# Nanobody design against MoeB

The target is molybdopterin biosynthesis protein MoeB from Gimesia.

Target sequence: MQTISTTELRGKMQRNEKGILVNTLTQDEFEKAHIPNSLNIPEQQDDFVSQVEQAAGSKELPVIVYCASQECGSSEQAAQKLEQAGFSNVYDYEGGANSWSEAGEQLVAGA

Starting nanobody, numbered sequentially along the chain: QVQLQESGGGLVQAGGSLRLSCAASGSISSFVILGWYRQAPGKEREFVAGITFNGNTYYADSVKGRFTISRDNAKNTVYLQMNSLKPEDTAVYYCAVAEHAVSFRGIPDPEQYDYWGQGTQVTVSS

Folding the sequences together gives this model.
Amino acid sequence: MQTISTTELRGKMQRNEKGILVNTLTQDEFEKAHIPNSLNIPEQQDDFVSQVEQAAGSKELPVIVYCASQECGSSEQAAQKLEQAGFSNVYDYEGGANSWSEAGEQLVAGA
Amino acid sequence: QVQLQESGGGLVQAGGSLRLSCAASGSISSFVILGWYRQAPGKEREFVAGITFNGNTYYADSVKGRFTISRDNAKNTVYLQMNSLKPEDTAVYYCAVAEHAVSFRGIPDPEQYDYWGQGTQVTVSS
């Protein structure tokens, strides 16, 4: 399983690289604070993997998963589920929304 | 191929409301992102609102709190409820759909949408 730093994620967004950014928290937690334009697909849903595949359109598109902080385990679990399902380019942004905010980047609220 | 047709536009006084509809000729349940854009004369087309396949909604700052996007998969229709309309909301409103989200910014750039409607005029008079 690969990880990605805040600097690497910022760069990919600035270059508008192909891939999707997935917030793995519940909808309620996503609505409190999330990285702009990320998709909310809760890891605990039974159809998590199929929803990620639907969003990405393939198992080869890069998928970056994150949750609230380094102490939040749902993004690691999400990355493991996706890899076990045959996704070939999965990254865990372990620092999550907290690290994004601490680095001076914007978080947004709402759906 | 899917055809999209907007309706519900028209002339309204400032402070008023309109509800736009976007009817699809086929199922909308397979699209990852459904959105509304608008274009005023002499300006670039701009994002207004979007809804994802799992129900998350996104809004441009200029419309937050006033506009609400929704979808009805059974009717293959996307709606935009526009309240507290202002003269600066005057534009042609377009609906658009994308089969997949393919950039880390989440909301596709306009050229990445697969299908667009022909637009409906909204005019807000002072």

All structures and binding outcomes here are predictions from modelled interfaces, not measurements.

## CDR3 and the target's N16–G19 loop

Step 1 is V102→T/S103→T/P108→T in CDR3. Binder V102 and S103 pair their backbones with target G19, S103 also hydrogen-bonds to target N16, and P108 has no stable contact. Probably, these edits leave the binder binding the target much more tightly, and the variant becomes the running best. The hydrogen bonds persist, T102 packs against target L61 and T108 grazes target N37. Binder F104 adds target M13, and the R105 backbone bonds to target N16. Threonine's branched side chain may steady an extended backbone at 103, though no single edit is isolated.

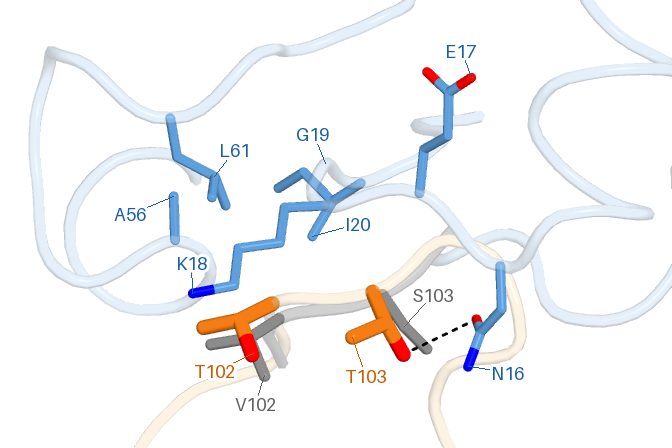
V102→T and S103→T near target N16, G19 and L61, with old side chains in gray, new ones in orange and target residues in blue. Throughout, dashed lines are the polar contacts of just the one model drawn; the discussion ignores those that don't recur across predictions.

Step 2 is T102→G/T103→Y/F104→W. Both threonines pair with target G19, while F104 nestles among target K12, M13, E17 through L21, and I64. Applied to this binder, the edits are predicted to yield a much looser binder. G102 and Y103 lose the G19 pairing, and W104 bonds to the target backbone but leaves K12 and M13. Added flexibility beside two bulky rings may disturb the alignment of the backbones.

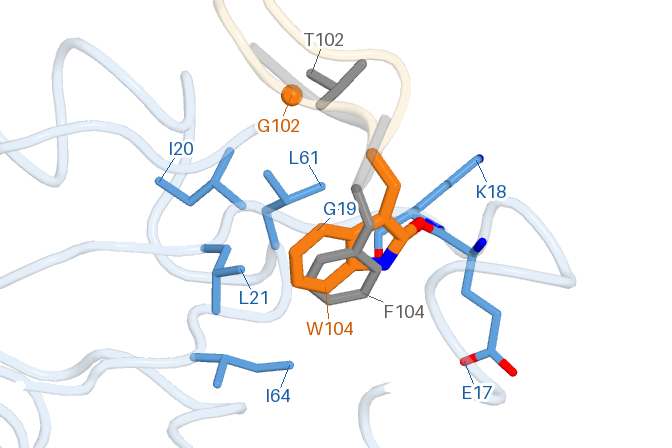
F104→W and T102→G with target G19, I20, L61 and I64.

Step 3 is S30→G/T103→D/F104→V. S30 in CDR1 only brushes target Q54, T103 bonds to target N16 and G19, and F104 fills the adjoining pocket. The variant's engagement with the target likely fades sharply. It cannot be placed reliably on the target, so contacts offer no explanation.

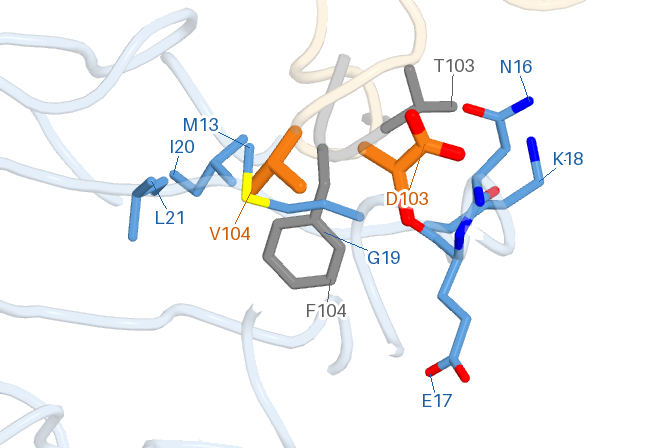
F104→V and T103→D with target M13, N16 and G19.

## The rim around target Q54 and L39, and the adjoining CDR3

Step 4 is S30→R/I33→L/E99→K. Binder S30 and E99 lie at the edge of target Q54, and I33 has no regular partner. These edits flag a possible affinity gain, and they are carried forward. R30 and K99 still only skim Q54, and L33 just reaches target L39. The contacts do not explain the gain, although added positive charge might suit this acidic target.

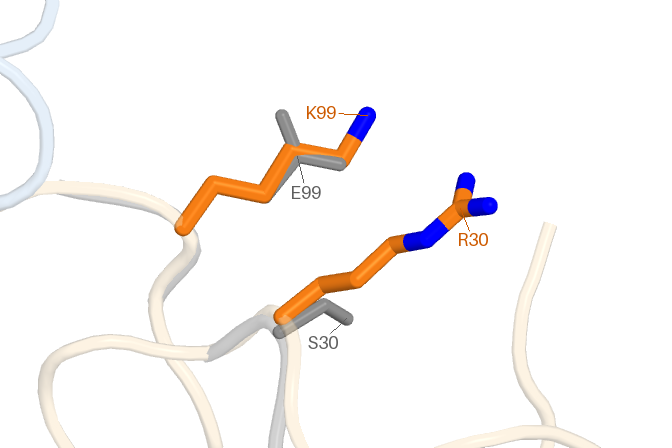
S30→R and E99→K, with no target residue close enough to draw.

Step 5 is V32→Y/A101→G/T103→N. V32 in CDR1 rests on target Q54 and A55, A101 pairs with the A55 backbone, and T103 bonds to target N16 and G19. Of the running best and this variant, the better predicted binder is the running best. G101 keeps its pairing, but Y32 leaves Q54 and N103 merely leans on N16. Binder H100 also loses its bond to Q54. The missing hydrogen bonds plausibly outweigh new CDR2 packing against target L39.

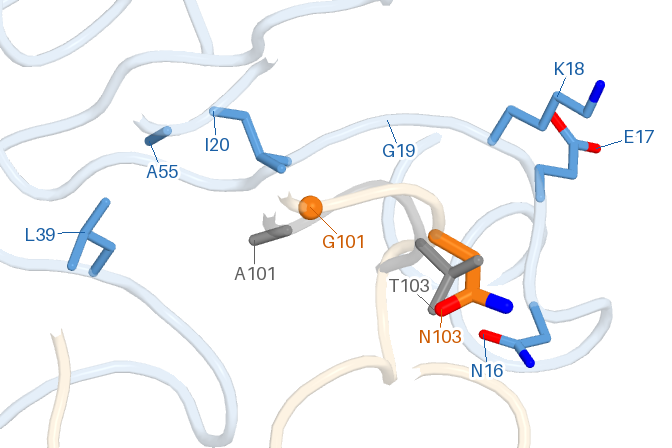
T103→N and A101→G with target N16, G19 and A55.

Step 6 is L33→Y/Y58→D/F104→H. L33 grazes target L39, Y58 in CDR2 bonds to the backbone of target S38, and F104 occupies its pocket. Probably, the edits leave the binder holding the target far less tightly. Y33 gains packing with L39, but D58 makes no lasting contact and H104 loses target L21 and I64. Aspartate may be too short to reach S38, and histidine too polar for those hydrophobic residues.

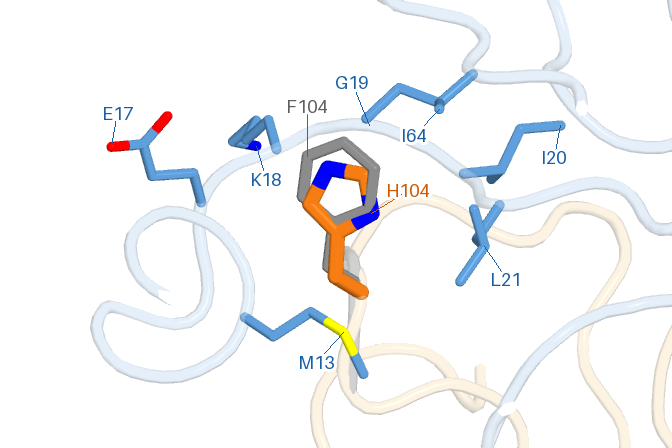
F104→H with target M13, I20, L21 and I64.

## The CDR2 face and the CDR3 tip

Step 7 is F53→G/Y58→F/R105→G. F53 lies on the target helix at Q51, Q54 and A55, Y58 bonds to target S38, and the R105 side chain bonds to the backbone of target M13 and Q14. The edits, applied here, are expected to yield a looser binder. G53 leaves the helix, F58 lacks the hydroxyl for the S38 bond, and G105 retains only its backbone bonds to target N16 and N37. Each edit removes a side-chain interaction, so any could contribute.

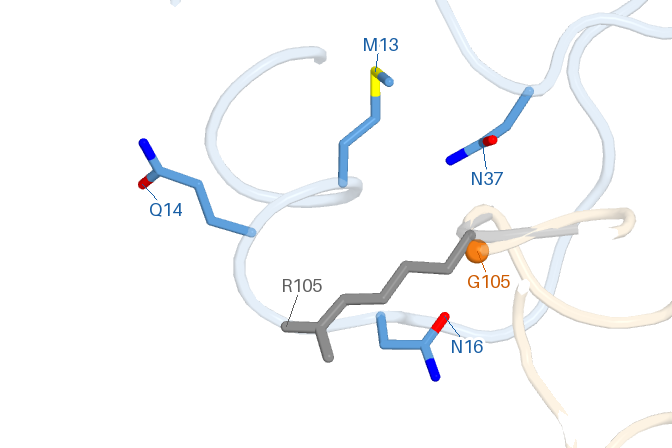
R105→G with target M13, Q14, N16 and N37.

Step 8 is F53→L/Y58→M/F104→V, replacing the aromatics that meet the target's helix, S38 and pocket, respectively. The variant's engagement with the target likely remains about steady, and the running best stays. L53 only skims the helix, and V104 keeps its backbone bonds but loses target I20, L21 and I64. Meanwhile binder M58 packs against target N37, binder N56 meets target N40, and binder T57 pairs with target A111. These CDR2 contacts may offset the lost aromatic packing.

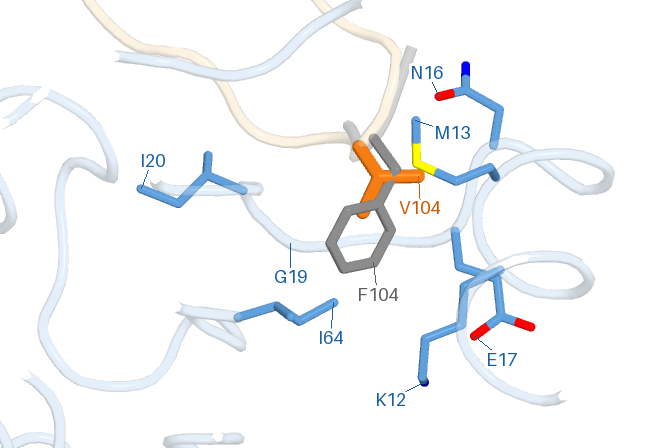
F104→V with target M13, N16, G19 and I64.

Step 9 is S29→V/N56→S/T103→A. S29 brushes target Q54, N56 rests on target F30, and T103 bonds to target N16 and G19. The flag on these edits is a possible large affinity loss. S56 still meets F30, but V29 loses touch, and A103 keeps only the G19 pairing. Binder V32 and F53 also give up some helix packing. Both that shift and the missing hydroxyl at 103 could matter.

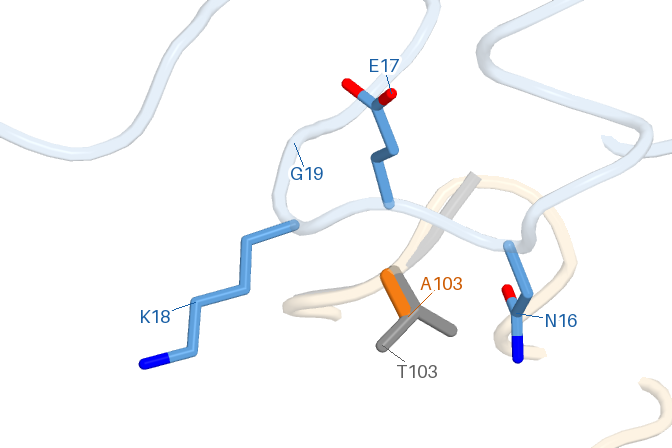
T103→A with target N16, E17, K18 and G19.

Step 10 is L33→W/A101→L/G106→K. L33 and G106 lightly touch target L39 and N37, respectively, and A101 pairs with target A55. Between the variant and the running best, the better modelled binder is the running best, by a wide margin. W33 finds no stable partner, L101 packs against L39, and K106 against target N16. Binder R105 and D109 lose their bonds to N16, and R105 its bond to target Q14, suggesting that added bulk displaces this polar network.

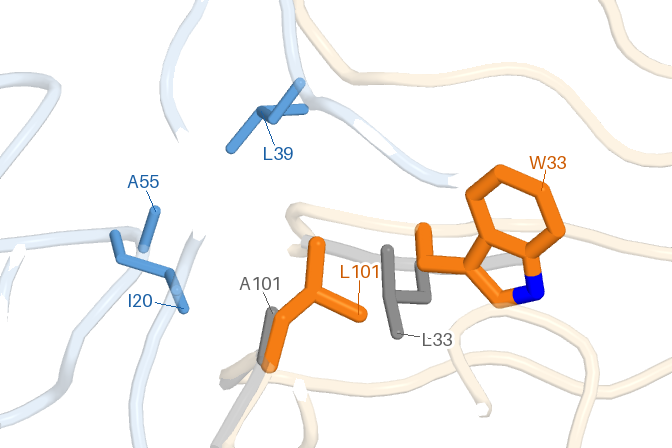
A101→L and L33→W with target I20, L39 and A55.

Step 11 is F53→L/Y58→F/F104→V, again changing the residues on the target's helix, S38 and pocket. Probably, this leaves the binder binding much less tightly. No dependable bound structure emerges to show why. The variant differs from that of step 8 only in having phenylalanine rather than methionine at 58, so tolerance of L53 and V104 appears to depend on that position.

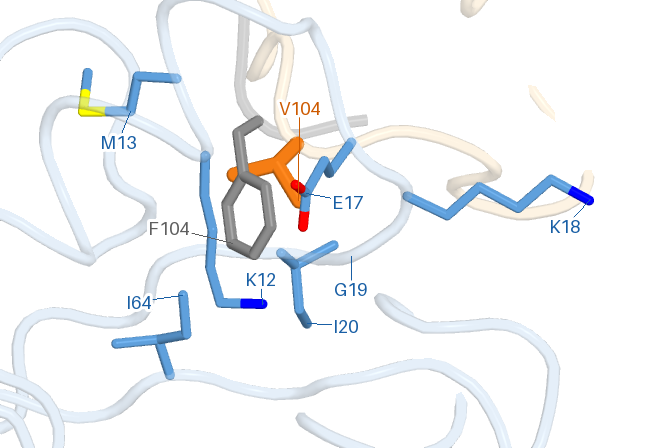
F104→V with target K12, M13, I20 and I64.

## CDR3 between target N16 and N37

Step 12 is T103→E/F104→I/I107→A. T103 bonds to target N16 and G19, F104 sits in the pocket, and I107 has no consistent contact. Applied to the running best, these edits yield a much looser binder in the prediction. E103 keeps a bond to N16 and forms a salt bridge with target K18, but loses the G19 pairing. I104 no longer reaches target I20, L21 or I64. The charge pair apparently cannot replace the lost backbone pairing and hydrophobic packing.

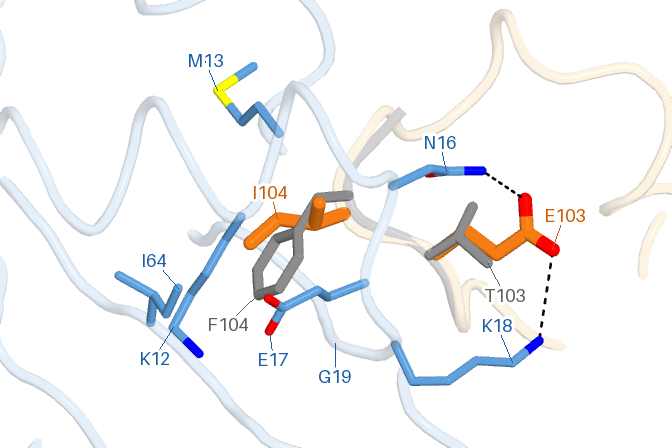
F104→I and T103→E with target M13, N16, K18 and G19.

Step 13 is Y58→H/R105→T/I107→N. Y58 bonds to target S38, R105 to target M13, Q14, N16 and N37, and I107 has no fixed partner. This variant's engagement with the target likely fades. H58 only grazes target N37 and A111, T105 holds just N16, and N107 adds no contact. The shorter side chains at 58 and 105 probably cannot reach the same target backbone groups.

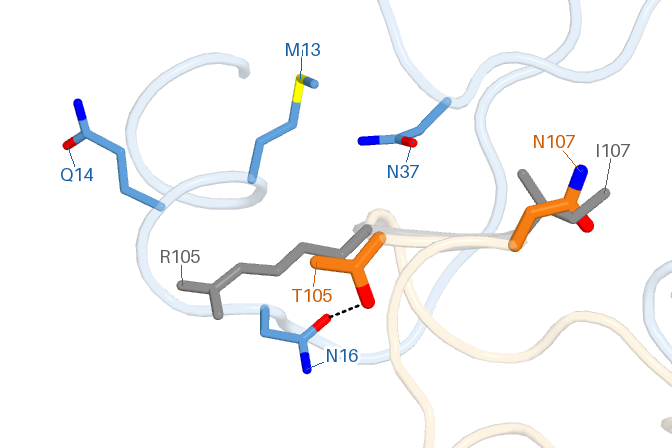
R105→T and I107→N with target M13, Q14, N16 and N37.

Step 14 is T102→I/T103→S/T108→P, which restores the starting residues at 103 and 108. T102 and T103 pair with target G19, T103 bonds to target N16, and T108 brushes target N37. These edits flag a possible steep drop in affinity. P108 loses its light contact, yet the bonds at 102 and 103 survive, so the contacts explain little. Together with step 1, this suggests that the threonines help shape the loop.

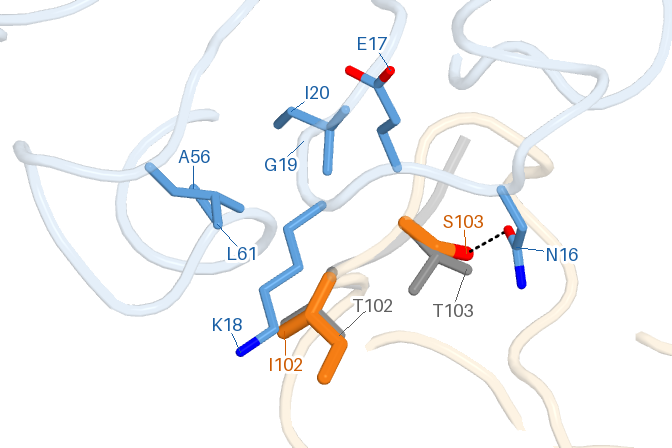
T102→I and T103→S with target N16, G19 and L61.

Step 15 is N56→S/T103→V/F104→G. N56 lies against target F30, T103 bonds to target N16 and G19, and F104 fills the pocket. Of the two designs, the better predicted binder is by far the running best. The variant's placement is too uncertain to read contacts from. Losing the hydroxyl at 103 and the whole side chain at 104 is a plausible cause.

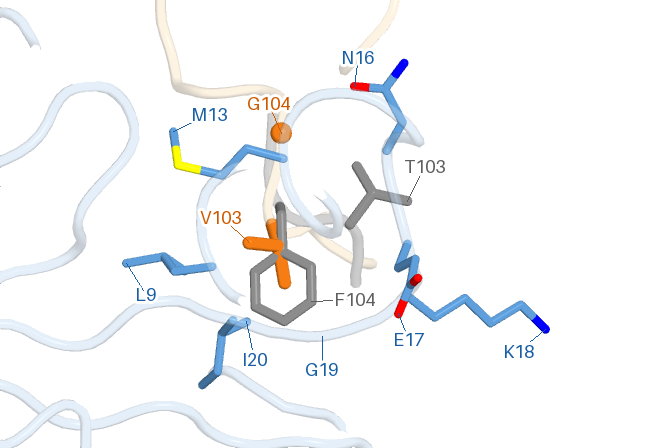
F104→G and T103→V with target M13, N16, G19 and I20.

## The CDR3 base, the pocket and the CDR2 edge

Step 16 is K99→L/E111→S/Q112→I, toward the ends of CDR3. K99 skims target Q54, while binder E111 and Q112 make no sustained contact. Probably, the edits leave the binder binding the target more tightly, and they join the running best. The new residues touch the target no more than the old ones did, so any benefit is presumably indirect, perhaps through support of the loop.

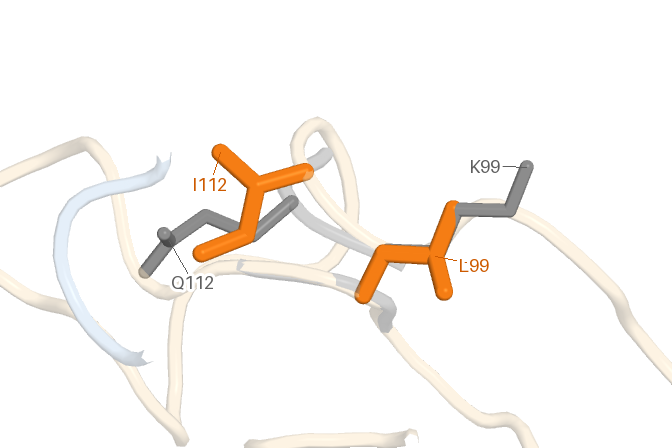
K99→L and Q112→I, with no target residue close enough to draw.

Step 17 is T57→S/T102→I/F104→Y. T57 grazes target A111, T102 meets target G19 and L61, and F104 occupies the pocket. Applied to this binder, the edits yield a design predicted to be about equivalent to the running best, and they are not kept. S57 and I102 preserve the old contacts, and Y104 retains all but target L21. A ring of phenylalanine's shape seems acceptable here. The tolerance of I102 also hints that the loss in step 14 owes more to positions 103 or 108.

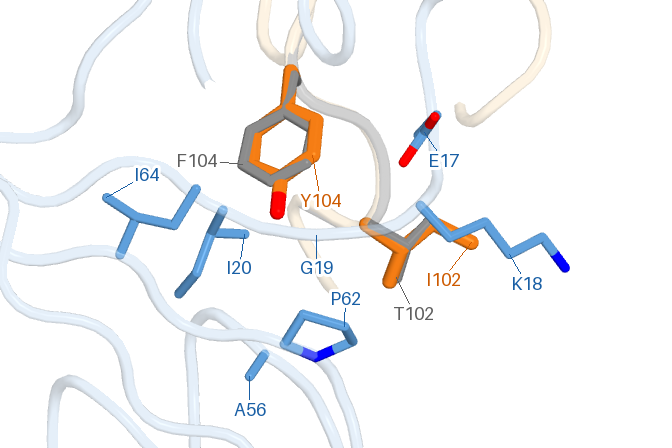
F104→Y and T102→I with target E17, G19, I20 and I64.

Step 18 is S29→N/Y58→R/I107→P. S29 and I107 lightly touch target Q54 and N37, respectively, and Y58 bonds to target S38. The variant's engagement with the target likely stays about level, and the running best is unchanged. N29 remains peripheral, R58 bonds to N37 instead of S38, and P107 packs against N37. Binder N56 gains a bond to target N40. The new contacts may roughly balance the one given up.

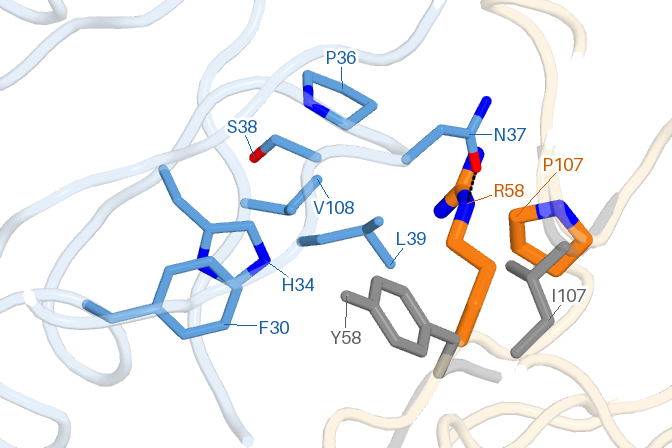
Y58→R and I107→P with target F30, H34, N37 and S38.

## The whole interface

The overall best is the step 16 design, predicted to bind much more tightly than the start. It carries S30→R/I33→L/E99→L/V102→T/S103→T/P108→T/E111→S/Q112→I.

Final sequence: QVQLQESGGGLVQAGGSLRLSCAASGSISRFVLLGWYRQAPGKEREFVAGITFNGNTYYADSVKGRFTISRDNAKNTVYLQMNSLKPEDTAVYYCAVALHATTFRGITDPSIYDYWGQGTQVTVSS

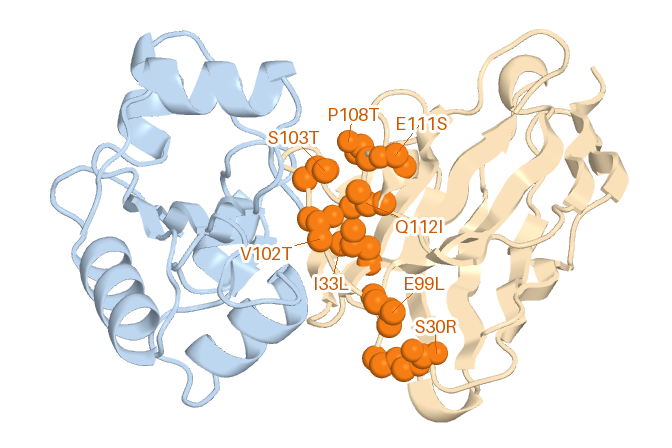
The final complex, with the target in pale blue, the binder in pale orange and side chains that differ from the start as orange spheres.

The predictions favor a CDR3 whose backbone pairs with target G19 and E17 through positions 102–104. Position 102 accepts threonine and, in one setting, isoleucine. Position 103 favors threonine, which is small, branched and able to bond to target N16; every variant that replaces it fares worse. Position 104 favors phenylalanine or tyrosine reaching target I20 and I64, with valine breaking even only alongside L53 and M58. A long arginine at 105 reaches the target's Q14 backbone, while binder T108 and D109 bond to target N37 and N16.

Around this core, the predictions favor binder V32, F53, H100 and a small A101 along the target's Q51–G57 stretch. Position 58 suits a side chain that engages target S38 or N37, as tyrosine, arginine and methionine can. Gains can also come from CDR1 and the CDR3 base with little direct contact.

Because the edits come in groups, these preferences are inferences. On that basis, the predictions argue against glycine at contact positions, added bulk at 33, 101 and 106 together, acidic or large residues at 103, and trading established backbone hydrogen bonds for extra packing or a salt bridge.